The target was a DUF4280 domain-containing protein from Bacillales.

Target sequence: MAQVVENLETESTEQEQFSYVVHGAIISCEHGSHLNYLNLPQDHGVYIKGKAVMNVGDRNPENIPTFGVCLQLKKPCTPVCSIDWLEGMENVNVEGKQALLNRCHTQCSAGGGKIDIVHDGQEELEIPIQGF

Starting antibody Fv, numbered sequentially along each chain: VH: EVQLVQSGAEVKKPGESLKISCKGSGYTFTRYYIGWVRQMPGKGLEWMGIINPRNSDTRYSPSFQGQVTISADKSISTAYLQWSSLKASDTAMYYCARTLGQLLDRIVYLYWGQGTLVTVSS VL: QSVLTQPPSVSGAPGQRVTISCTGSSSNIGASSRVHWYQQLPGTAPKLLIYGASNRMSGVPDRFSGSKSGTSASLAITGLQSEDEADYYCQSFDKSLKIAVFGGGTKLTVL

In silico complex, binder last:
Amino acid sequence: MAQVVENLETESTEQEQFSYVVHGAIISCEHGSHLNYLNLPQDHGVYIKGKAVMNVGDRNPENIPTFGVCLQLKKPCTPVCSIDWLEGMENVNVEGKQALLNRCHTQCSAGGGKIDIVHDGQEELEIPIQGF
Amino acid sequence: EVQLVQSGAEVKKPGESLKISCKGSGYTFTRYYIGWVRQMPGKGLEWMGIINPRNSDTRYSPSFQGQVTISADKSISTAYLQWSSLKASDTAMYYCARTLGQLLDRIVYLYWGQGTLVTVSS
Amino acid sequence: QSVLTQPPSVSGAPGQRVTISCTGSSSNIGASSRVHWYQQLPGTAPKLLIYGASNRMSGVPDRFSGSKSGTSASLAITGLQSEDEADYYCQSFDKSLKIAVFGGGTKLTVL
Repeated sequence: MAQVVENLETESTEQEQFSYVVHGAIISCEHGSHLNYLNLPQDHGVYIKGKAVMNVGDRNPENIPTFGVCLQLKKPCTPVCSIDWLEGMENVNVEGKQALLNRCHTQCSAGGGKIDIVHDGQEELEIPIQGF
Repeated sequence: EVQLVQSGAEVKKPGESLKISCKGSGYTFTRYYIGWVRQMPGKGLEWMGIINPRNSDTRYSPSFQGQVTISADKSISTAYLQWSSLKASDTAMYYCARTLGQLLDRIVYLYWGQGTLVTVSS
Repeated sequence: QSVLTQPPSVSGAPGQRVTISCTGSSSNIGASSRVHWYQQLPGTAPKLLIYGASNRMSGVPDRFSGSKSGTSASLAITGLQSEDEADYYCQSFDKSLKIAVFGGGTKLTVL
């Protein structure tokens, strides 16, 4: 599919704003010892400022890596996400599924931890990410 | 480089108005919240409130609701803290800070301004 | 009064371990809210030390560690050094008040 540049970076409600999530976003698990990156190895052909936009289906192991140690299970984190990301953008689809937003979350079936998005990836941040 | 640069120190008398500023640079100003924090001499940090610079939505700590006004001018990447009538008890250091997260329930302050000392005395 | 409770002061000799507690409630720390720690050196702005209960910022020595259990969080400093003398603040989000909340701060003195 030809590249289409979407100019919508954010939406807002009365008390918060949200934005489209791209490859390289920063994610967390509430039971994880570390943050990590959200990855998109096979892009969907939609870009914001040259970065590949993600959809709510991007919750597979290739997208969601380890969060280090699972503090609930007290063993190495191996995320298992059985459901698509919730609260995607209504009426905006990326390759047949709702576009992923920084308000979205899913859940790890193994430790029961909520997985959410800390930063949409559209800008670089200086945050320690899990480094082994 | 992300920076928050605050306006200079102020010496005021009770009853005067004041508006101090916090200018953000090195990032897209409207994508993050700006919070204000008070620190009275010799005391701890007090969360005053927060603003979404995109739409000017604000939320205040109950202790500060009605006592100050938080605002922003996104066209110049600047947030403000304002008093209509200063009291001696407003003497404090005031910090602005930018969030790491982009949603209100993810408040952690990654970048801080240098502080603005406000002295209110007769 | 602070929503989060910290001891007003702690002290230790060089090389010792100290622990700074941060006690909240079910509406903040107990609600799986992230707990963050800030260091404020004398005469300076606060800086983020630890985020998400246990994640150290870049450049923070590993002798600083954080943990969370139930409605409480803890900052531990081992191998205490004179440059660790500072004020330390915990911070979380309170779901009932819908605001950020700080602890009252803990002054660490190195003897």

All structures and effects described here came from computation, not from experiment.

The first variant was heavy Q102K + heavy R106I. In the starting design, the first parent, these CDR-H3 residues had polar roles: the glutamine hydrogen-bonded to target N102 and D120, and the arginine formed a salt bridge with target D116. Carrying both edits, the modelled complex appeared far less stable than the parent. No reliable pose emerged. Isoleucine cannot pair with an acid, which may have contributed, but the two effects could not be separated.

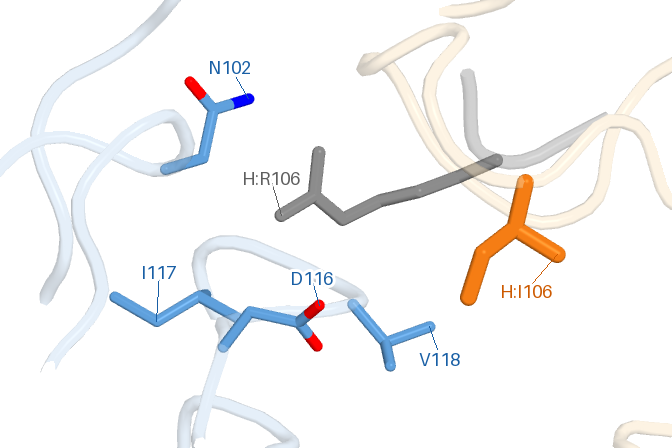
Heavy R106I is overlaid on the parent's pose, with the old side chain gray, the new one orange and target N102, D116, I117 and V118 blue. Only one of the repeated predictions is pictured each time, with dashes for its possible hydrogen bonds; the text goes by what most predictions agree on, which may be fewer bonds.

Next came heavy N52Y + light R34H. Heavy N52 in CDR-H2 grazed target Q17, while light R34 in CDR-L1 bonded to target S28 and D116. Relative to the parent, the pair weakened the predicted association. The variant could not be placed with confidence, so the cause remained unclear.

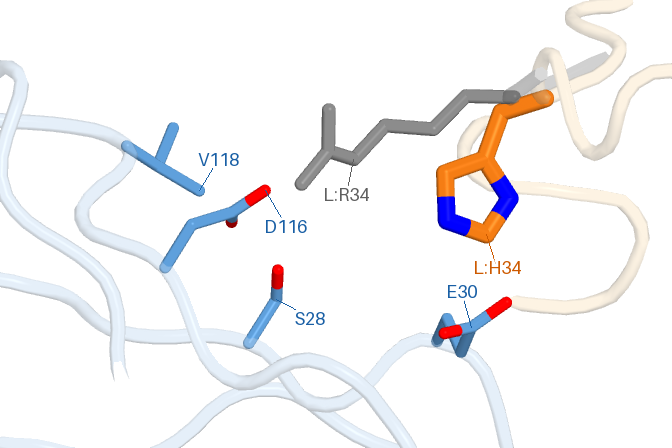
Light R34H is overlaid on the parent's pose near target S28, E30 and D116.

Heavy N52D + light Y51H changed the same asparagine and a framework tyrosine that rested on target L35 and hydrogen-bonded to the backbone of target P128. The calculation placed this variant far below the parent. Its pose was uncertain, but an added acid near an acidic target segment, or poorer cover for the leucine, could have been responsible.

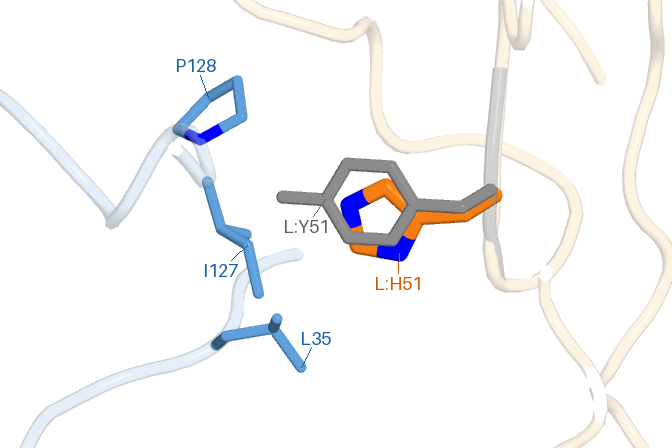
Light Y51H is overlaid on the parent's pose beside target L35, I127 and P128.

Heavy N52Y + heavy R106K replaced the asparagine near target Q17 and the arginine that held target D116 and the I117 backbone. These edits were expected to raise affinity greatly, and the variant became the parent. The lysine kept both interactions and added a hydrogen bond to the backbone of target N102, while the tyrosine only brushed Q17. A more compact cation may have fitted this site better, although neither edit was tested alone.

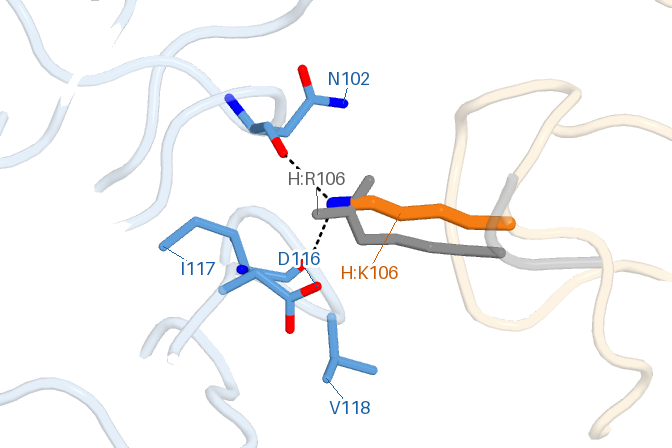
Heavy R106K is shown with target N102, D116, I117 and V118.

In heavy Y32L + light S54A, the original CDR-H1 tyrosine hydrogen-bonded to target H119 and E123, and the CDR-L2 serine to the backbone of target E30 and G32. The takeaway was that predicted binding deteriorated. Both replacements made only glancing contacts, probably because neither had a hydroxyl to offer these polar partners.

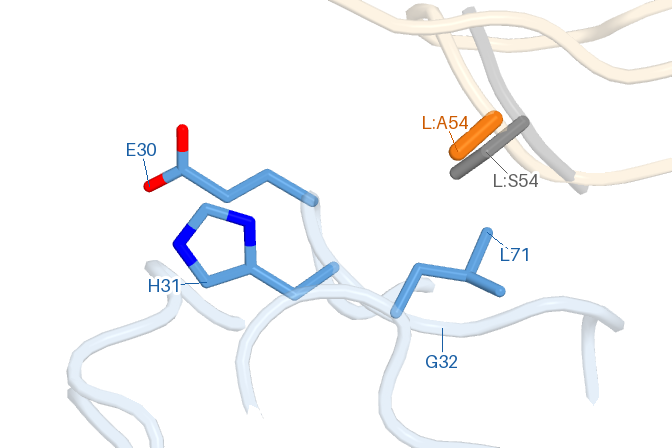
Light S54A is shown with target E30, H31, G32 and L71.

Heavy D105R + light R34F altered a CDR-H3 aspartate lying near the like charge of target E16 and an arginine paired with target D116. With these edits, the modelled complex appeared about as stable as the parent, which was retained. The pose shifted: light F34 lay against target S28, E30 and L35, and heavy R105 took up a salt bridge with D116 but approached target K114. These gains may have been offset by that repulsion and by packing lost at heavy L100 and L103.

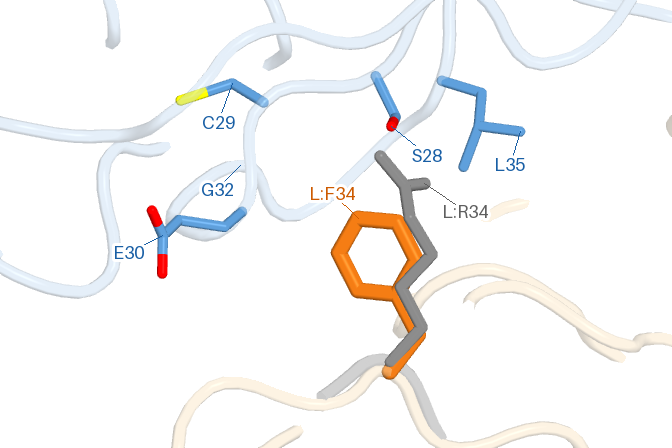
Light R34F is shown near target S28, E30 and L35, with the parent overlaid on the new pose.

Heavy D105K + light G52K put lysines in place of the aspartate near target E16 and a CDR-L2 glycine that skimmed target E30. Compared with the parent, the computed association was much weaker. There was no dependable pose to explain this, though a long side chain may not have fitted where glycine had been.

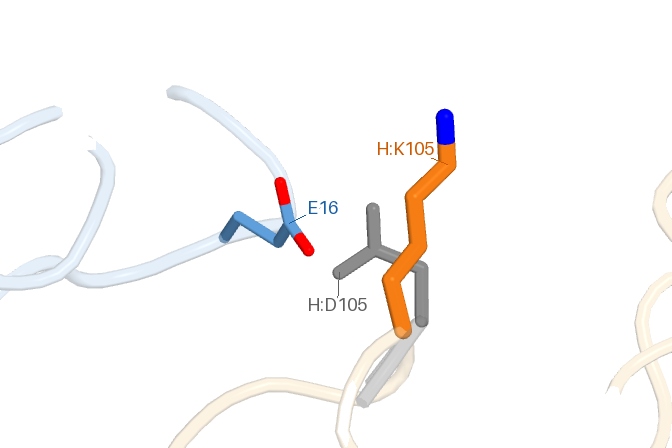
Heavy D105K is overlaid on the parent's pose beside target E16.

Light Y51L + light N55K edited two residues facing one patch. The tyrosine lay against target S28, L35 and V118; the asparagine hydrogen-bonded to target S28 and the C29 backbone and touched H34 and L35. The prediction ranked the variant above the parent, and both edits were carried forward. Light L51 kept the L35 contact, while light K55 lay along target H34 and L35 and bonded to the backbone of C29 and G32. Lysine plausibly suited this loop because its hydrocarbon stem can pack while its amine reaches carbonyls, though the smaller leucine may also have helped.

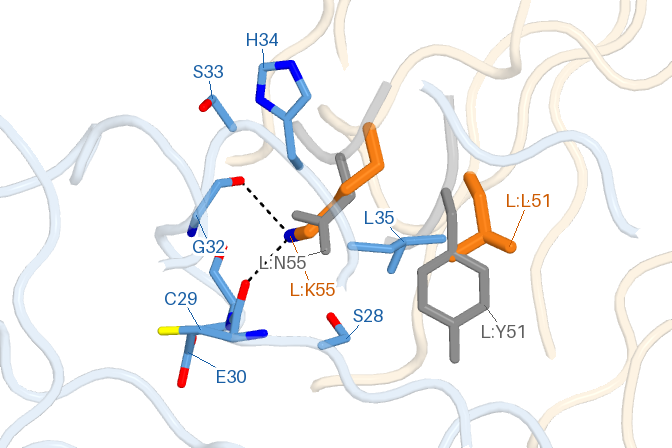
Light Y51L + light N55K is shown with target S28, C29, G32, H34 and L35.

Heavy D57E + heavy D105R lengthened a CDR-H2 acid at the edge of target Q15 and reversed the charge near target E16. The pair was expected to leave affinity roughly intact, and was not adopted. Heavy E57 remained peripheral, and heavy R105 formed a salt bridge with E16. Heavy R31, however, lost its bridge to target E123, which perhaps cancelled the benefit.

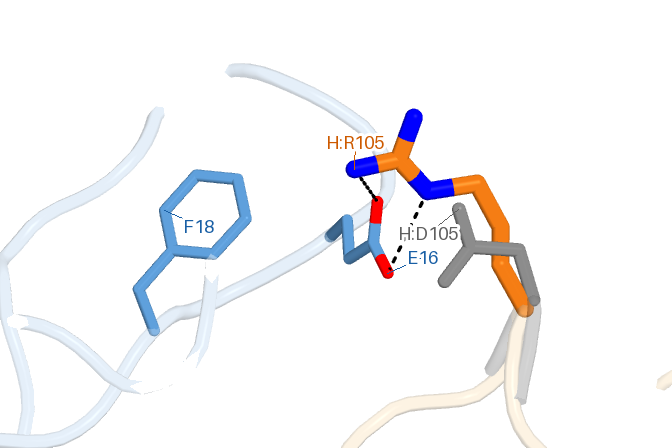
Heavy D105R is shown with target E16 and F18.

Heavy Y32H + heavy R59Q replaced the tyrosine that engaged target H119 and E123 and a CDR-H2 arginine that now hydrogen-bonded to target Q15. Here, predicted binding deteriorated sharply. The histidine kept a bond to E123 but lost H119, the glutamine found no steady partner, and heavy T28 lost its bonds to E123. Together with the earlier leucine, this suggested that heavy position 32 needed tyrosine's reach and hydroxyl, although both tests included a second edit.

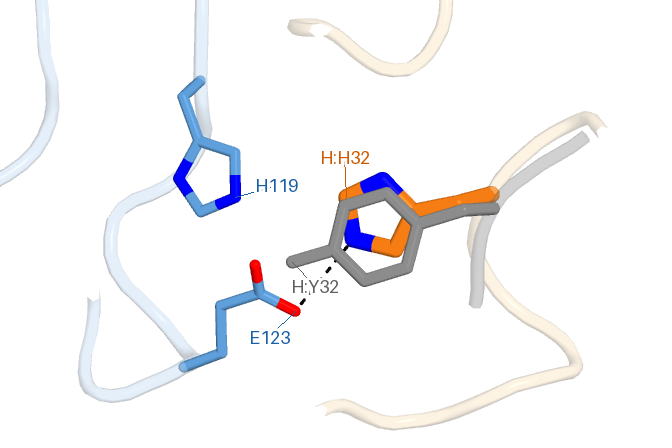
Heavy Y32H is shown with target H119 and E123.

Light R34Y + light K55N exchanged the arginine paired with target D116 and reverted the lysine bonded to target C29 and G32. Carrying these edits, the complex appeared about as stable in the model as the parent, which stayed in place. In a shifted pose, light Y34 rested on target S28 and L35 and bonded to the C29 backbone, while light N55 bonded to the L35 backbone. As with phenylalanine, aromatic packing may have compensated for the missing salt bridge.

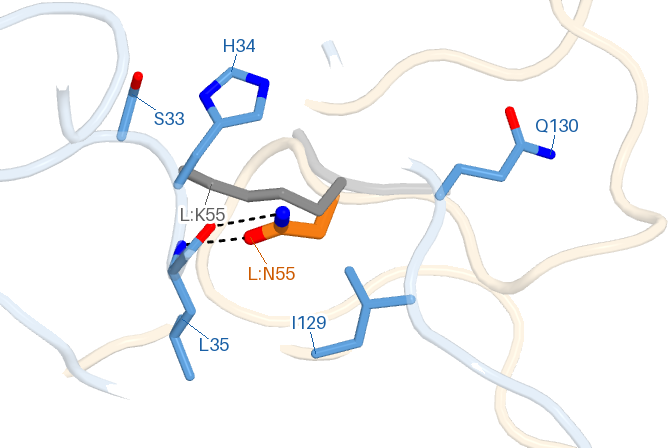
Light K55N is shown near target H34, L35 and I129, with the parent overlaid on the new pose.

Heavy Y52N + light M57I reverted a tyrosine that by now hydrogen-bonded to target E9 and changed a CDR-L2 methionine that just reached target Q130. Relative to the parent, the edits weakened the modelled association. Heavy N52 made no lasting contact, light I57 only grazed target I127 and Q130, and heavy R59 and Q102 lost hydrogen bonds. Asparagine was probably too short to reach E9, though the isoleucine could have shared the blame.

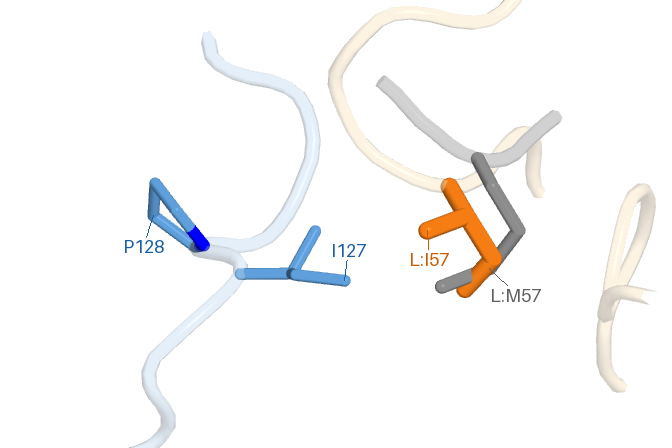
Light M57I is shown with target I127 and P128.

Heavy R31N + heavy L100M changed a CDR-H1 arginine that bridged target D120 and E123 and a CDR-H3 leucine seated on target V118 and H119. Computation put the variant far below the parent. No trustworthy pose was obtained. Removing a cation from between two acids was a plausible cost, as was exchanging leucine for the more flexible methionine.

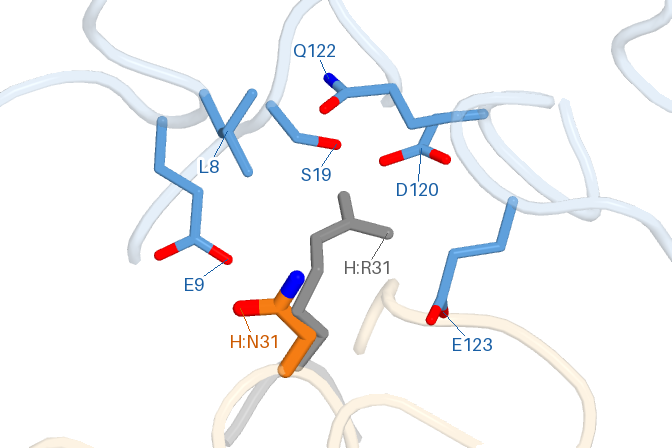
Heavy R31N is overlaid on the parent's pose near target E9, D120, Q122 and E123.

Heavy R59Y + light M57H placed rings at the arginine bonded to target Q15 and the methionine bordering target Q130. These edits were expected to lower affinity greatly. The antibody adopted a different pose, with heavy Y59 against target I127 and light H57 without a steady contact. The original arrangement had apparently become less favorable, but the contacts did not reveal why.

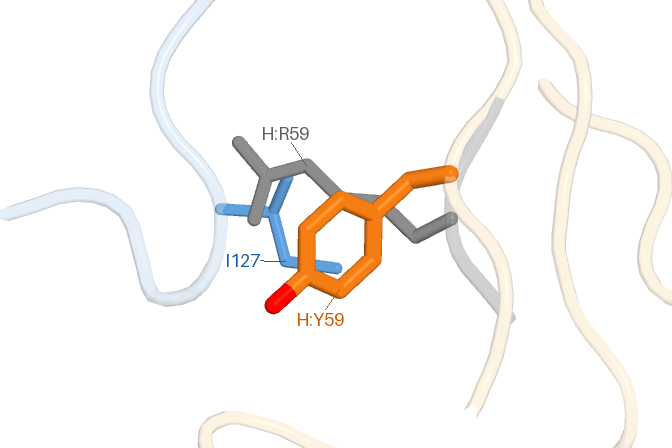
Heavy R59Y is shown beside target I127, with the parent overlaid on the new pose.

Heavy D57N + light S58D neutralized the aspartate skirting target Q15 and put an acid in place of a CDR-L2 serine resting on target P128. The upshot was poorer predicted binding. Both new residues kept the old contacts, but heavy R59 lost its bond to Q15. Local packing therefore explained little, and the redistributed charge may have acted indirectly.

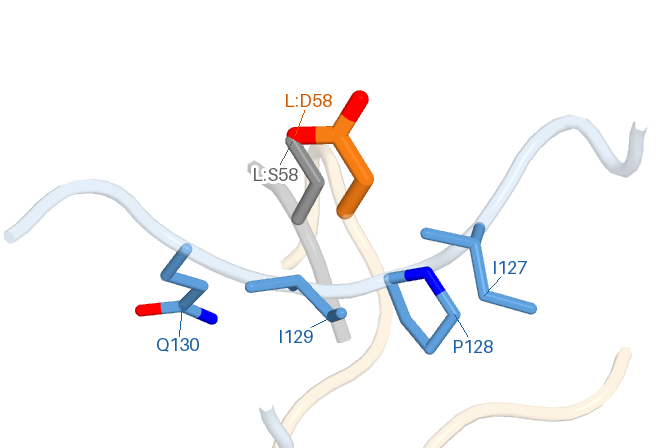
Light S58D is shown with target I127, P128, I129 and Q130.

Heavy L110Q + light S54G replaced a CDR-H3 leucine lying against target I127 and the serine bonded to the backbone of target G32. With this pair, the modelled complex appeared less stable than the parent. Both new residues made only marginal contacts, and heavy Y52 and R54 lost their hold on target E9. Giving up a hydrophobic contact and a hydroxyl together was the likely cost.

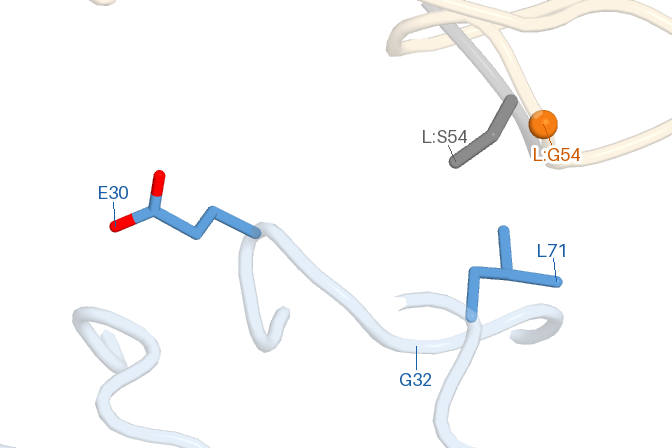
Light S54G is shown with target E30, G32 and L71.

The best design overall carried heavy N52Y + heavy R106K + light Y51L + light N55K, and was predicted to bind far better than the starting antibody.

Final sequence: VH: EVQLVQSGAEVKKPGESLKISCKGSGYTFTRYYIGWVRQMPGKGLEWMGIIYPRNSDTRYSPSFQGQVTISADKSISTAYLQWSSLKASDTAMYYCARTLGQLLDKIVYLYWGQGTLVTVSS VL: QSVLTQPPSVSGAPGQRVTISCTGSSSNIGASSRVHWYQQLPGTAPKLLILGASKRMSGVPDRFSGSKSGTSASLAITGLQSEDEADYYCQSFDKSLKIAVFGGGTKLTVL

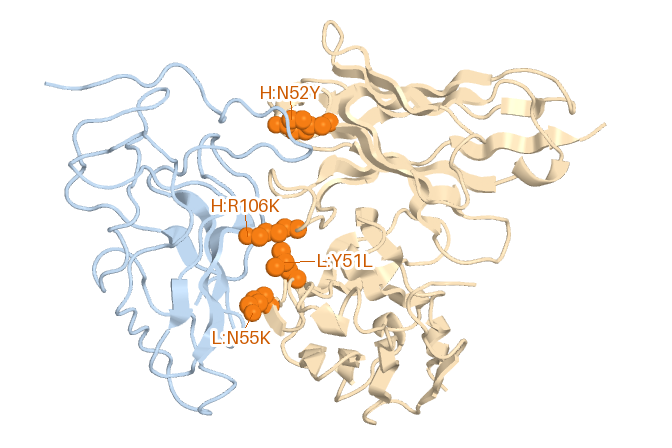
The whole final complex is shown with the target pale blue, the binder pale orange and the side chains that differ from the start as orange spheres.

Because every variant held two edits, the preferences at single positions were inferences. The predictions favored cations and hydrogen-bond donors facing the target's acids: heavy K106 and light R34 at target D116, heavy R31 at target D120 and E123, heavy T28 and Y32 at target E123, and heavy Y52 and R54 at target E9. They also favored polar side chains able to reach the target's backbone, namely heavy Q102 at D120, light S54 at G32 and light K55 at C29 and G32. Leucines supplied much of the packing, with heavy L100 on target V118, heavy L103 on target F18, heavy L110 on target I127 and light L51 on target L35.

Phenylalanine or tyrosine at light 34 and arginine at heavy 105 were tolerated in the pairs tried, without predicted gain. The changes to avoid, on this computed evidence, were removing the positive charge at heavy 31, 59 or 106, removing the hydroxyl at heavy 32 or light 54, making heavy 110 polar, and introducing a long side chain at light 52 or an acid at heavy 52 or light 58.